Scientist: The target is a FolB domain-containing protein from Campylobacterales, possibly just one domain of it. Its sequence is: MPYTITIEALQLEAVIGVLDAEREKEQPVTAECEIVYERGEDDVIVDYALVAAMIVDMLKKGQYFLLEDALSEIVEAIKASYPVITAVRLKLCKPQILQNCNVCVEKSIKY

The starting binder is a nanobody, numbered sequentially along the chain rather than by an antibody scheme: QVQLQESGGGLVQAGGSLRLSCAASGGDFKPFGMAWFRQAPGKAREFAAGINWFTGAADYEDSVKGRFTISRDNAKNTMYLQMNSLKPEDTAVYYCAALLQYVGDEWYYPSGYDYWGKGTQVTVSS

Here is the predicted structure of the unmutated complex.
Amino acid sequence: MPYTITIEALQLEAVIGVLDAEREKEQPVTAECEIVYERGEDDVIVDYALVAAMIVDMLKKGQYFLLEDALSEIVEAIKASYPVITAVRLKLCKPQILQNCNVCVEKSIKY
Amino acid sequence: QVQLQESGGGLVQAGGSLRLSCAASGGDFKPFGMAWFRQAPGKAREFAAGINWFTGAADYEDSVKGRFTISRDNAKNTMYLQMNSLKPEDTAVYYCAALLQYVGDEWYYPSGYDYWGKGTQVTVSS
């Protein structure tokens, strides 16, 4: 029976983007993550607190130029950490990069 | 079964350099991170340097910053430690270790790691 973990409104600051101002200072980033997994008869656990911390840590330390690269690496790391995961959706947003909209990029993978 | 093999240790004079390698074998190896720990005689095994396997981001114990450089080659499943300006206090057995999933601050401690090499001796003479 599949279960879904949802991590919503994860807030952090990180260096992300290609603009000179973005390379010099951290900016607000928000994240939303959805993880589908199969719970078998054993004691397999997807530790959502550690997943949330991993997302924050990789974004802060990765200093990515593109949201797409951050999405690809983080989704890969999540799946590798918990092989029982059957789908991951990760959405990253830069809420302050434009005055009048919230810019987000999303990656969704089924396994 | 993942197996880790260190190489590159040996005897070197103070001020010299060594390059350690840690090769992983035995299956589809995709750790979250890898690290070098070192154990001086009579002391506990301690974190020296670590690298996130996905981002390449590195972290170092304060006493080795600026002298040691950790790197990895994902295609060869190999981690490296370039050790420059070596001092007698760097004398230790150096262990490579791999962790399969994110463990937060536990990655600074031996208990956070899933696989270990057998170690390679580094001896720095004065």
């Amino acid at each position: 029976m599949p279960y879904t973990i949802t991590i919503e409104a994860l807030q952090l600051e990180a260096v992300i983007g290609v603009l000179d101002a973005e390379r010099e200072k951290e900016q607000p980033v928000t994240a939303e993550c959805e993880i589908v997994y199969e719970r078998g008869e054993d004691d397999v656990i997807v530790d959502y607190a550690l997943v949330a911390a991993m997302i924050v840590d990789m974004l802060k330390k990765g200093q990515y130029f593109l949201l797409e690269d951050a999405l690809s690496e983080i989704v890969e790391a999540i799946k590798a950490s918990y092989p029982v995961i059957t789908a991951v959706r990760l959405k990253l947003c830069k809420p302050q990069i434009l005055q009048n909209c919230n810019v987000c990029v999303e990656k969704s993978i089924k396994y | 079964q993942v197996q880790l093999q260190e190489s590159g240790g040996g005897l070197v004079q103070a001020g010299g350099s060594l390059r350690l390698s840690c090769a992983a074998s035995g299956g589809d190896f995709k750790p979250f991170g890898m690290a070098w720990f070192r154990q001086a005689p009579g002391k506990a095994r301690e974190f020296a340097a670590g690298i996130n396997w996905f981002t390449g981001a590195a972290d170092y114990e304060d006493s080795v910053k600026g002298r040691f450089t950790i790197s990895r080659d994902n295609a060869k499943n190999t981690m490296y430690l370039q050790m420059n300006s070596l001092k007698p206090e760097d004398t230790a057995v150096y262990y490579c270790a791999a962790l399969l999933q994110y463990v937060g601050d536990e990655w600074y401690y031996p208990s956070g790691y899933d696989y270990w090499g057998k170690g390679t001796q580094v001896t720095v003479s004065s």

What is the site like?

Colleague: It is mostly helical, with hydrophobic residues such as Met54, Met58 and Ala77 among charged ones such as Asp57, Lys61 and Glu76. Loops contribute Tyr64, Tyr82 and Pro83. Every structure and outcome here is a computed prediction, untested by experiment. The starting nanobody has no reliable predicted position on the target.

Scientist: Would Asn52Gly+Tyr102Gly, in the nanobody's CDR2 and CDR3 loops, make the binder better?

Colleague: Probably not; it looks worse. Glycine strips away both side chains and loosens the backbone, but neither design settles on the target, so no contacts explain the decline.

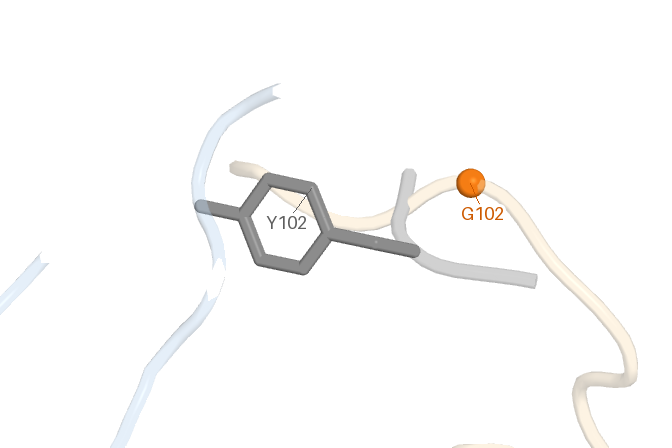
Asn52Gly+Tyr102Gly at position 102, with no target residue close enough to draw; close-ups show old side chains gray, new ones orange and target residues blue. Only one of the repeated predictions is pictured each time, with dashes for its possible hydrogen bonds; the text follows the consensus of the predictions, so the two can differ.

Scientist: Does Leu100Asp, in CDR3, leave binding better or worse?

Colleague: Worse, by prediction. A hydrophobic side chain becomes an acid, and the binder's position remains uncertain.

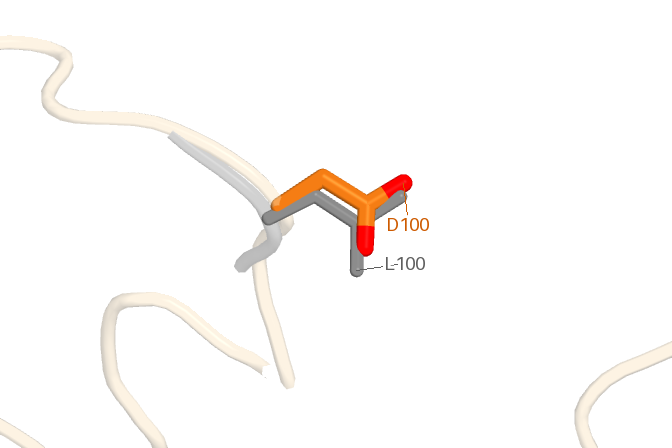
Leu100Asp, with no target residue near enough to draw.

Scientist: Would you expect Asn52Lys+Leu100Tyr to help the binder engage the target?

Colleague: No, it should hinder engagement. Adding a positive charge and an aromatic ring yields no dependable interface to interpret. The starting sequence stays the best design so far.

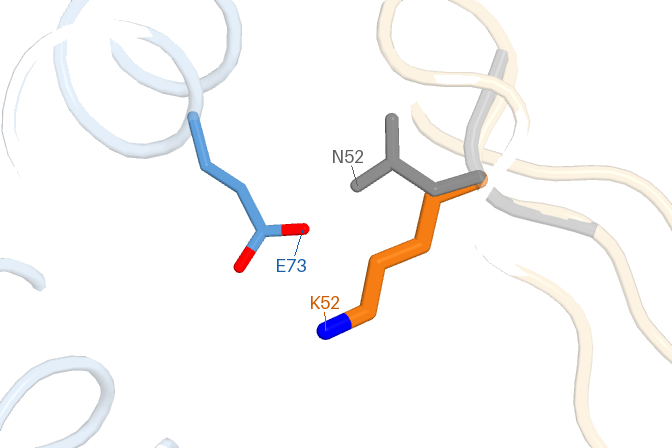
Asn52Lys, with target Glu73.

Scientist: How does Gln101Arg, in CDR3, compare: better, worse or equivalent?

Colleague: A better binder is predicted. The nanobody now takes a defined position, with Arg101 against target Ser81 and Tyr82. Arginine's long chain and flat, charged tip plausibly suit that polar, aromatic spot at a helix end. This mutation carries forward.

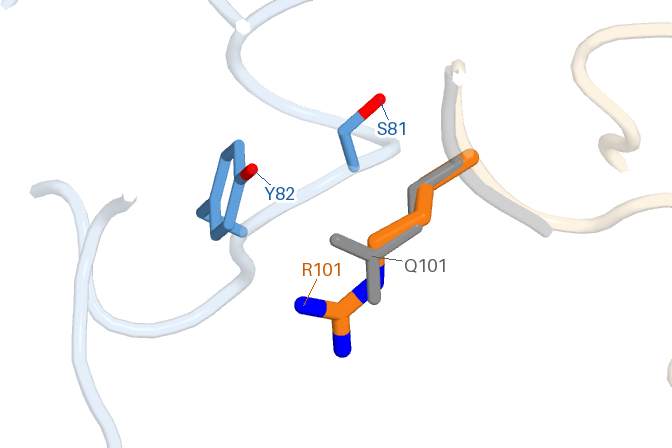
Gln101Arg, with target Ser81 and Tyr82.

Scientist: Is the neighboring Tyr102His beneficial, detrimental or neutral?

Colleague: Strongly detrimental in the model. Tyr102 lies along a target helix, over Leu50, Ala53, Met54 and Asp57. With histidine the binder can no longer be placed reliably, perhaps because a smaller, more polar ring covers this largely hydrophobic patch poorly.

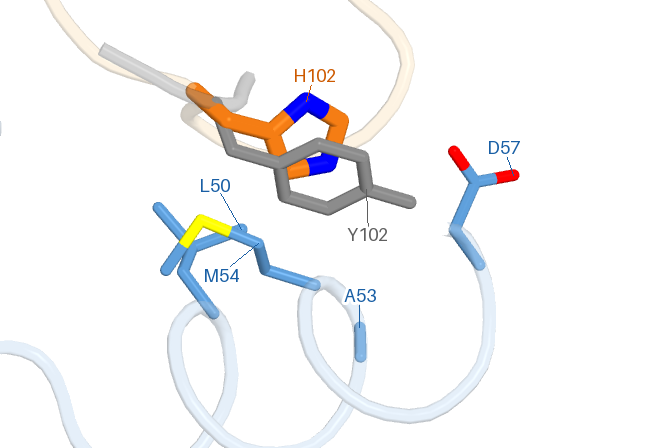
Tyr102His, overlaid on the earlier pose with target Leu50, Ala53, Met54 and Asp57.

Scientist: Is binding stronger or weaker with Arg101Val+Tyr102Val?

Colleague: Predicted to be much weaker. The defined interface disappears. Short, branched valines probably cannot reach across the Ser81–Tyr82 spot and the Leu50–Asp57 stretch as the originals do, though this step cannot apportion the blame.

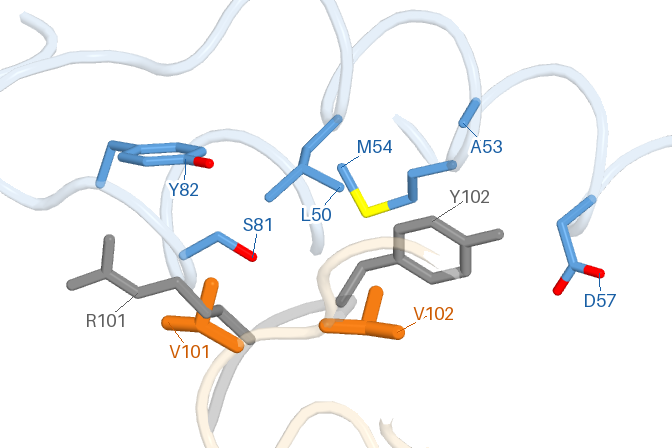
Arg101Val+Tyr102Val, overlaid on the earlier pose with target Leu50, Ala53, Met54, Asp57, Ser81 and Tyr82.

Scientist: Would Phe54Tyr+Tyr102Leu improve the binder?

Colleague: Probably not; it looks far worse. The binder's Phe54, in CDR2, rests on target Glu76 and Ala77. It gains a hydroxyl while position 102 loses its ring, and the placement becomes uncertain. Either change could be responsible.

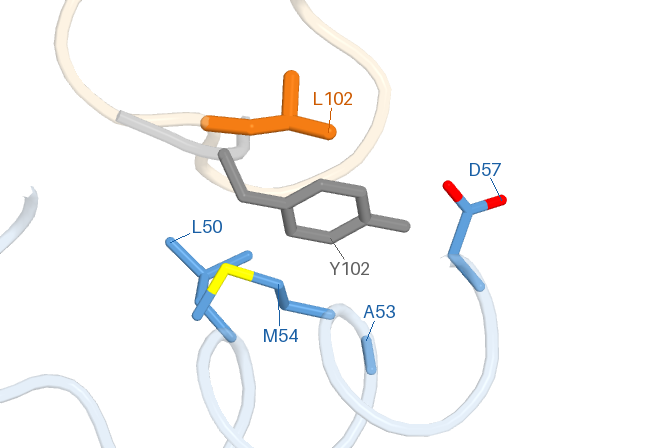
Tyr102Leu, overlaid on the earlier pose with target Leu50, Ala53, Met54 and Asp57.

Scientist: Does Arg101Leu leave binding better or worse than in the best design so far?

Colleague: Far worse, as modelled. The fit against Ser81 and Tyr82 goes, along with any settled pose. Since neither polar glutamine nor hydrophobic leucine holds the binder in place, arginine's reach or charged tip probably matters.

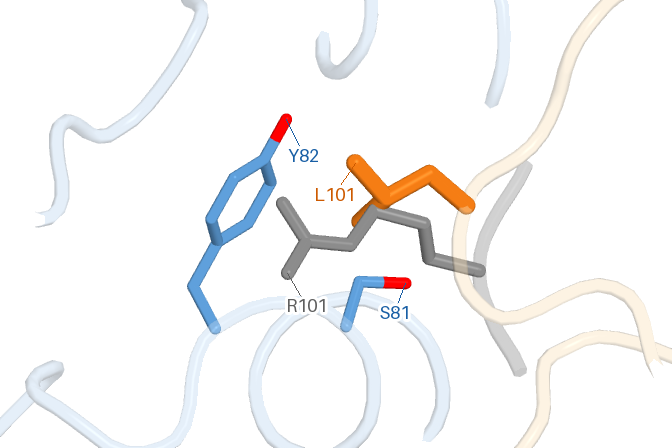
Arg101Leu, with target Ser81 and Tyr82.

Scientist: Should Thr55Tyr, in CDR2, help the binder engage?

Colleague: No, predicted engagement seems about the same. Thr55 only grazes target Met58, Tyr64 and Glu73. Tyrosine hydrogen-bonds to Asp57 and lies against Met58, Lys61 and Gly62, yet these new contacts bring no clear gain. Threonine stays.

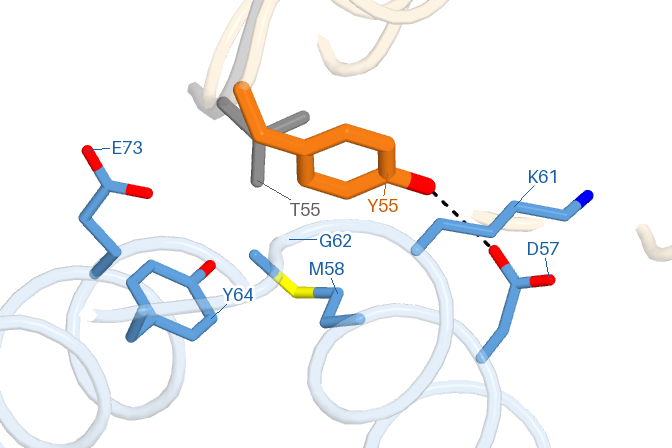
Thr55Tyr, with target Asp57, Met58, Lys61, Gly62, Tyr64 and Glu73.

Scientist: How would you evaluate Phe54Gln?

Colleague: As a much worse binder, computationally. The ring on Glu76 and Ala77 gives way to a flexible amide, and the pose dissolves. Alanine's small side chain leaves a shallow helical surface that a flat, nonpolar ring probably covers better.

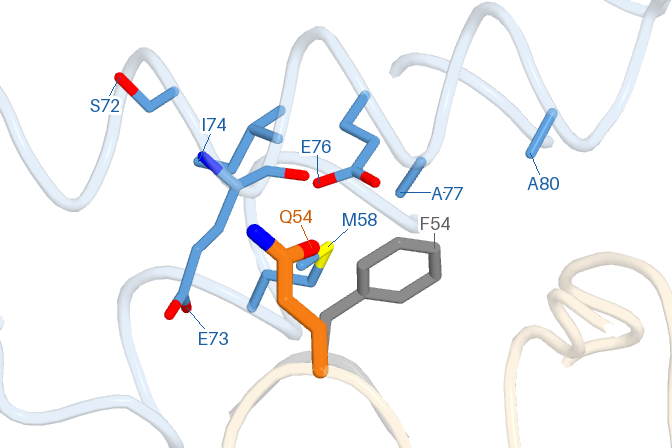
Phe54Gln, overlaid on the earlier pose with target residues including Glu76, Ala77 and Ala80.

Scientist: Which label fits Phe32Trp+Tyr102His: beneficial, detrimental or neutral?

Colleague: Detrimental, with a large predicted loss. Phe32, in CDR1, sits on target Met54, Met58 and Ala77, and the variant has no dependable placement. Tryptophan might crowd that spot, but Tyr102His does such damage alone that we cannot judge it.

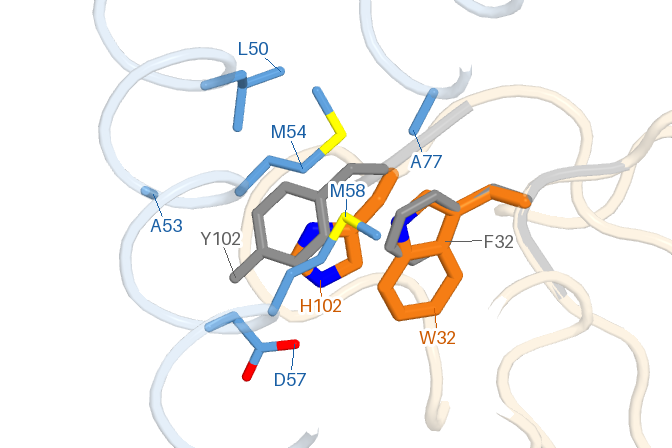
Phe32Trp+Tyr102His, overlaid on the earlier pose with target Leu50, Ala53, Met54, Asp57, Met58 and Ala77.

Scientist: And Phe54Arg: stronger or weaker?

Colleague: Much weaker, the prediction says. Arginine could in principle pair with Glu76, but no convincing complex forms. As with glutamine, the likely cost is losing the nonpolar ring over Glu76 and Ala77.

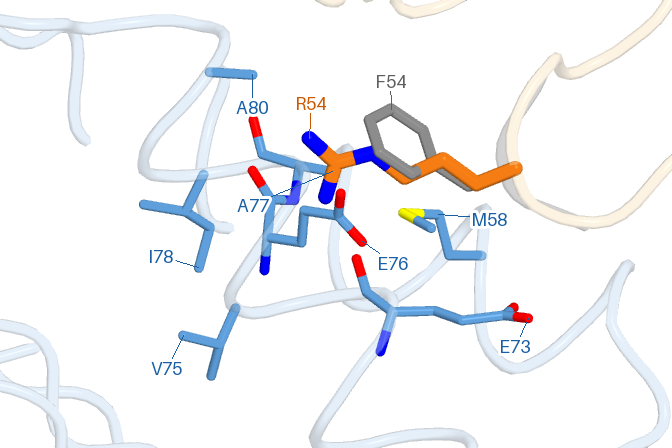
Phe54Arg, overlaid on the earlier pose with target residues including Glu73, Glu76 and Ala77.

Scientist: Would Arg101Tyr+Tyr102Leu make a better binder?

Colleague: Probably not; it looks much worse. CDR3 no longer has a reliable seat on Ser81 and Tyr82 or on the helix bearing Met54. Shifting the ring one position earlier apparently cannot replace the original pair, though the two effects are inseparable here.

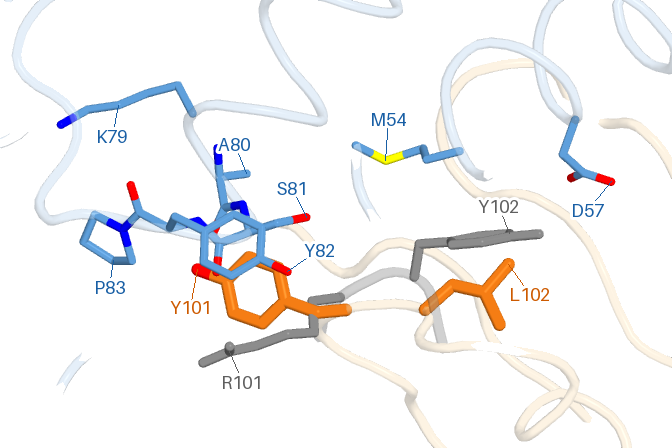
Arg101Tyr+Tyr102Leu, overlaid on the earlier pose with target residues including Met54, Asp57, Ser81 and Tyr82.

Scientist: Is binding better or worse with Tyr102Phe?

Colleague: It is predicted to be far worse. Only the hydroxyl goes, yet the placement over Leu50, Ala53, Met54 and Asp57 is lost. So a ring alone seems insufficient. The hydroxyl may suit the polar edge near Asp57, but no hydrogen bond is modelled there, and the contacts leave the size of the loss unexplained.

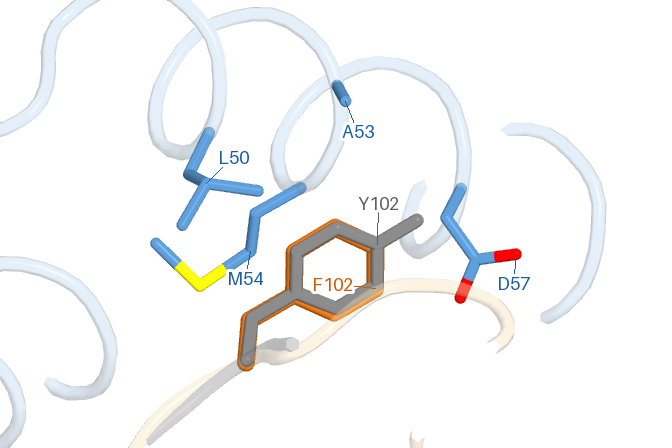
Tyr102Phe, overlaid on the earlier pose with target Leu50, Ala53, Met54 and Asp57.

Scientist: Do you expect Thr55Asn to help engagement?

Colleague: Yes, it should help greatly. Where threonine merely brushes the target, asparagine nestles against Met58 and Tyr64 and hydrogen-bonds to Tyr64. The binder's Phe54 also gains contact with Ala80. Tyrosine at 55 forms a hydrogen bond too, without benefit, so the advantage probably comes from a compact amide fitting this particular partner. Asn55 joins Arg101 in the best design so far.

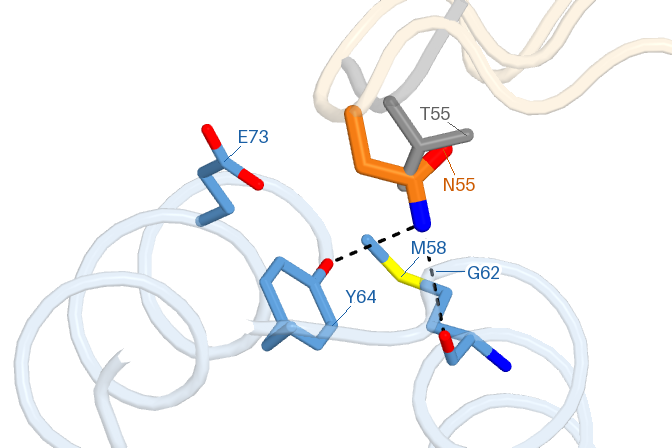
Thr55Asn, with target Met58, Gly62, Tyr64 and Glu73.

Scientist: Is Asn55Thr+Glu106Arg a better binder, a worse one or equivalent?

Colleague: A far worse one in the model. Threonine gives up the Tyr64 hydrogen bond and only skims the surface, while the binder's Phe54 loses Ala80 and its Ala57 loses Lys61. Position 106, in CDR3, makes no lasting target contact with either charge. Given the previous step, the reversal at 55 could explain the drop.

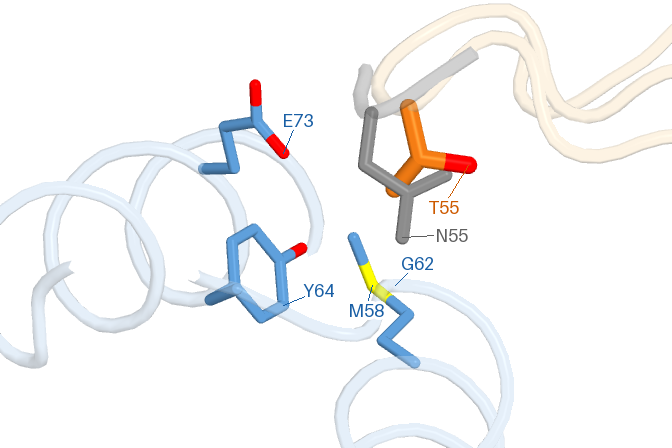
Asn55Thr, with target Met58, Gly62, Tyr64 and Glu73.

Scientist: Would you label Phe32Leu+Phe54Tyr beneficial, detrimental or neutral?

Colleague: Heavily detrimental, by prediction. In the best design so far, Phe32 covers Met54 and Met58, and Phe54 covers Glu76, Ala77 and Ala80. The variant has no settled position. Leucine may cover the methionines too thinly, or the added hydroxyl may fit badly; neither is isolated.

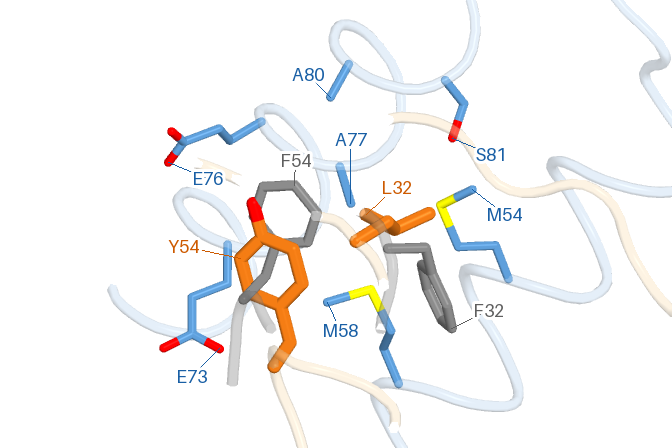
Phe32Leu+Phe54Tyr, with target residues including Met54, Met58, Glu76, Ala77 and Ala80.

Scientist: Stronger or weaker with Tyr102Trp?

Colleague: Much weaker predicted binding. Tyrosine here touches Ala53, Met54 and Asp57, whereas tryptophan ends up on Met58, Glu76, Ala77 and Ala80, with the binder in a different pose. The larger ring probably does not fit the original arrangement, so Tyr102 stays.

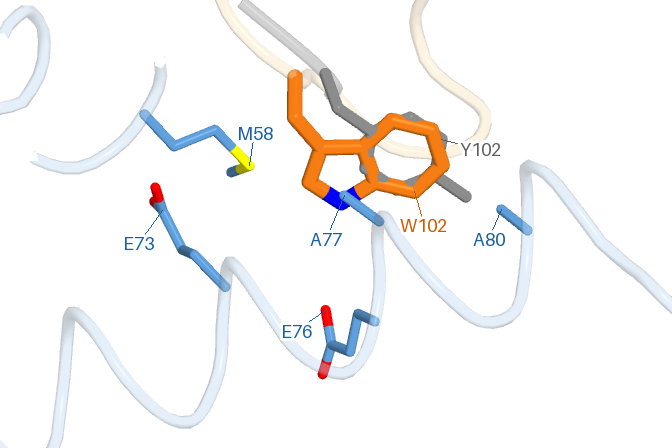
Tyr102Trp in the new pose, with target Met58, Glu73, Glu76, Ala77 and Ala80.

Scientist: Would Phe29Arg+Phe32Tyr, both in CDR1, make the binder better?

Colleague: Probably, yes. Phe29 has no consistent target contact, while Arg29 reaches Pro83. Tyr32 keeps a ring on Met54 and Met58 and also touches Ala77. Replacing an idle hydrophobic residue with a long polar one may help, as may the ring's fit, but neither mutation can take the credit alone. Both are kept.

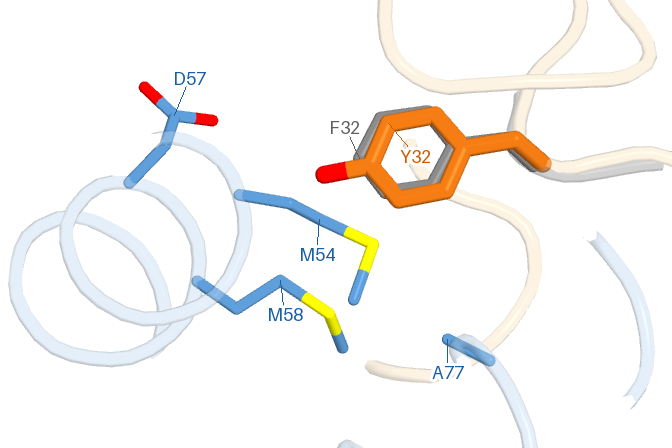
Phe32Tyr, with target Met54, Asp57, Met58 and Ala77.

Scientist: Which design comes out best overall?

Colleague: The one carrying Phe29Arg+Phe32Tyr+Thr55Asn+Gln101Arg. It is predicted to bind far better than the start, with a confidently modelled interface. Its sequence is: QVQLQESGGGLVQAGGSLRLSCAASGGDRKPYGMAWFRQAPGKAREFAAGINWFNGAADYEDSVKGRFTISRDNAKNTMYLQMNSLKPEDTAVYYCAALLRYVGDEWYYPSGYDYWGKGTQVTVSS

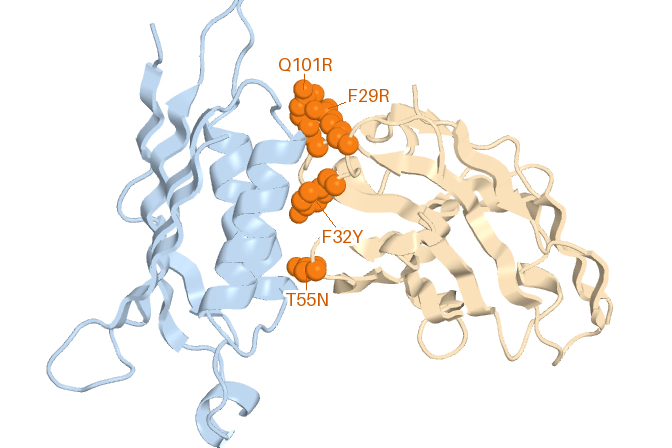
The final complex, with the target pale blue, the binder pale orange and side chains that differ from the start as orange spheres.

Scientist: So what does this target want from a binder?

Colleague: The predictions favor aromatic rings on its helices: the binder's Tyr102 over Leu50, Ala53, Met54 and Asp57, Phe54 over Glu76, Ala77 and Ala80, and Tyr32 over Met54, Met58 and Ala77. Phenylalanine also serves at 32.

Around those rings they favor specific polar side chains. Arg101 lies against Ser81 and Tyr82 and, in the final model, hydrogen-bonds to the Ser81 backbone. Compact Asn55 hydrogen-bonds to Tyr64. At the edges, Arg29 meets Pro83, Lys30 forms a salt bridge with Glu76, and Ala57 touches Lys61, though their individual contributions are unknown.

The predictions argue against replacing Tyr102, even with another aromatic residue, against glutamine or arginine in place of Phe54, and against trading Arg101 for leucine or glutamine. At 55, a bulky ring adds contacts without a predicted gain, so aim for fit against Met58 and Tyr64 rather than size.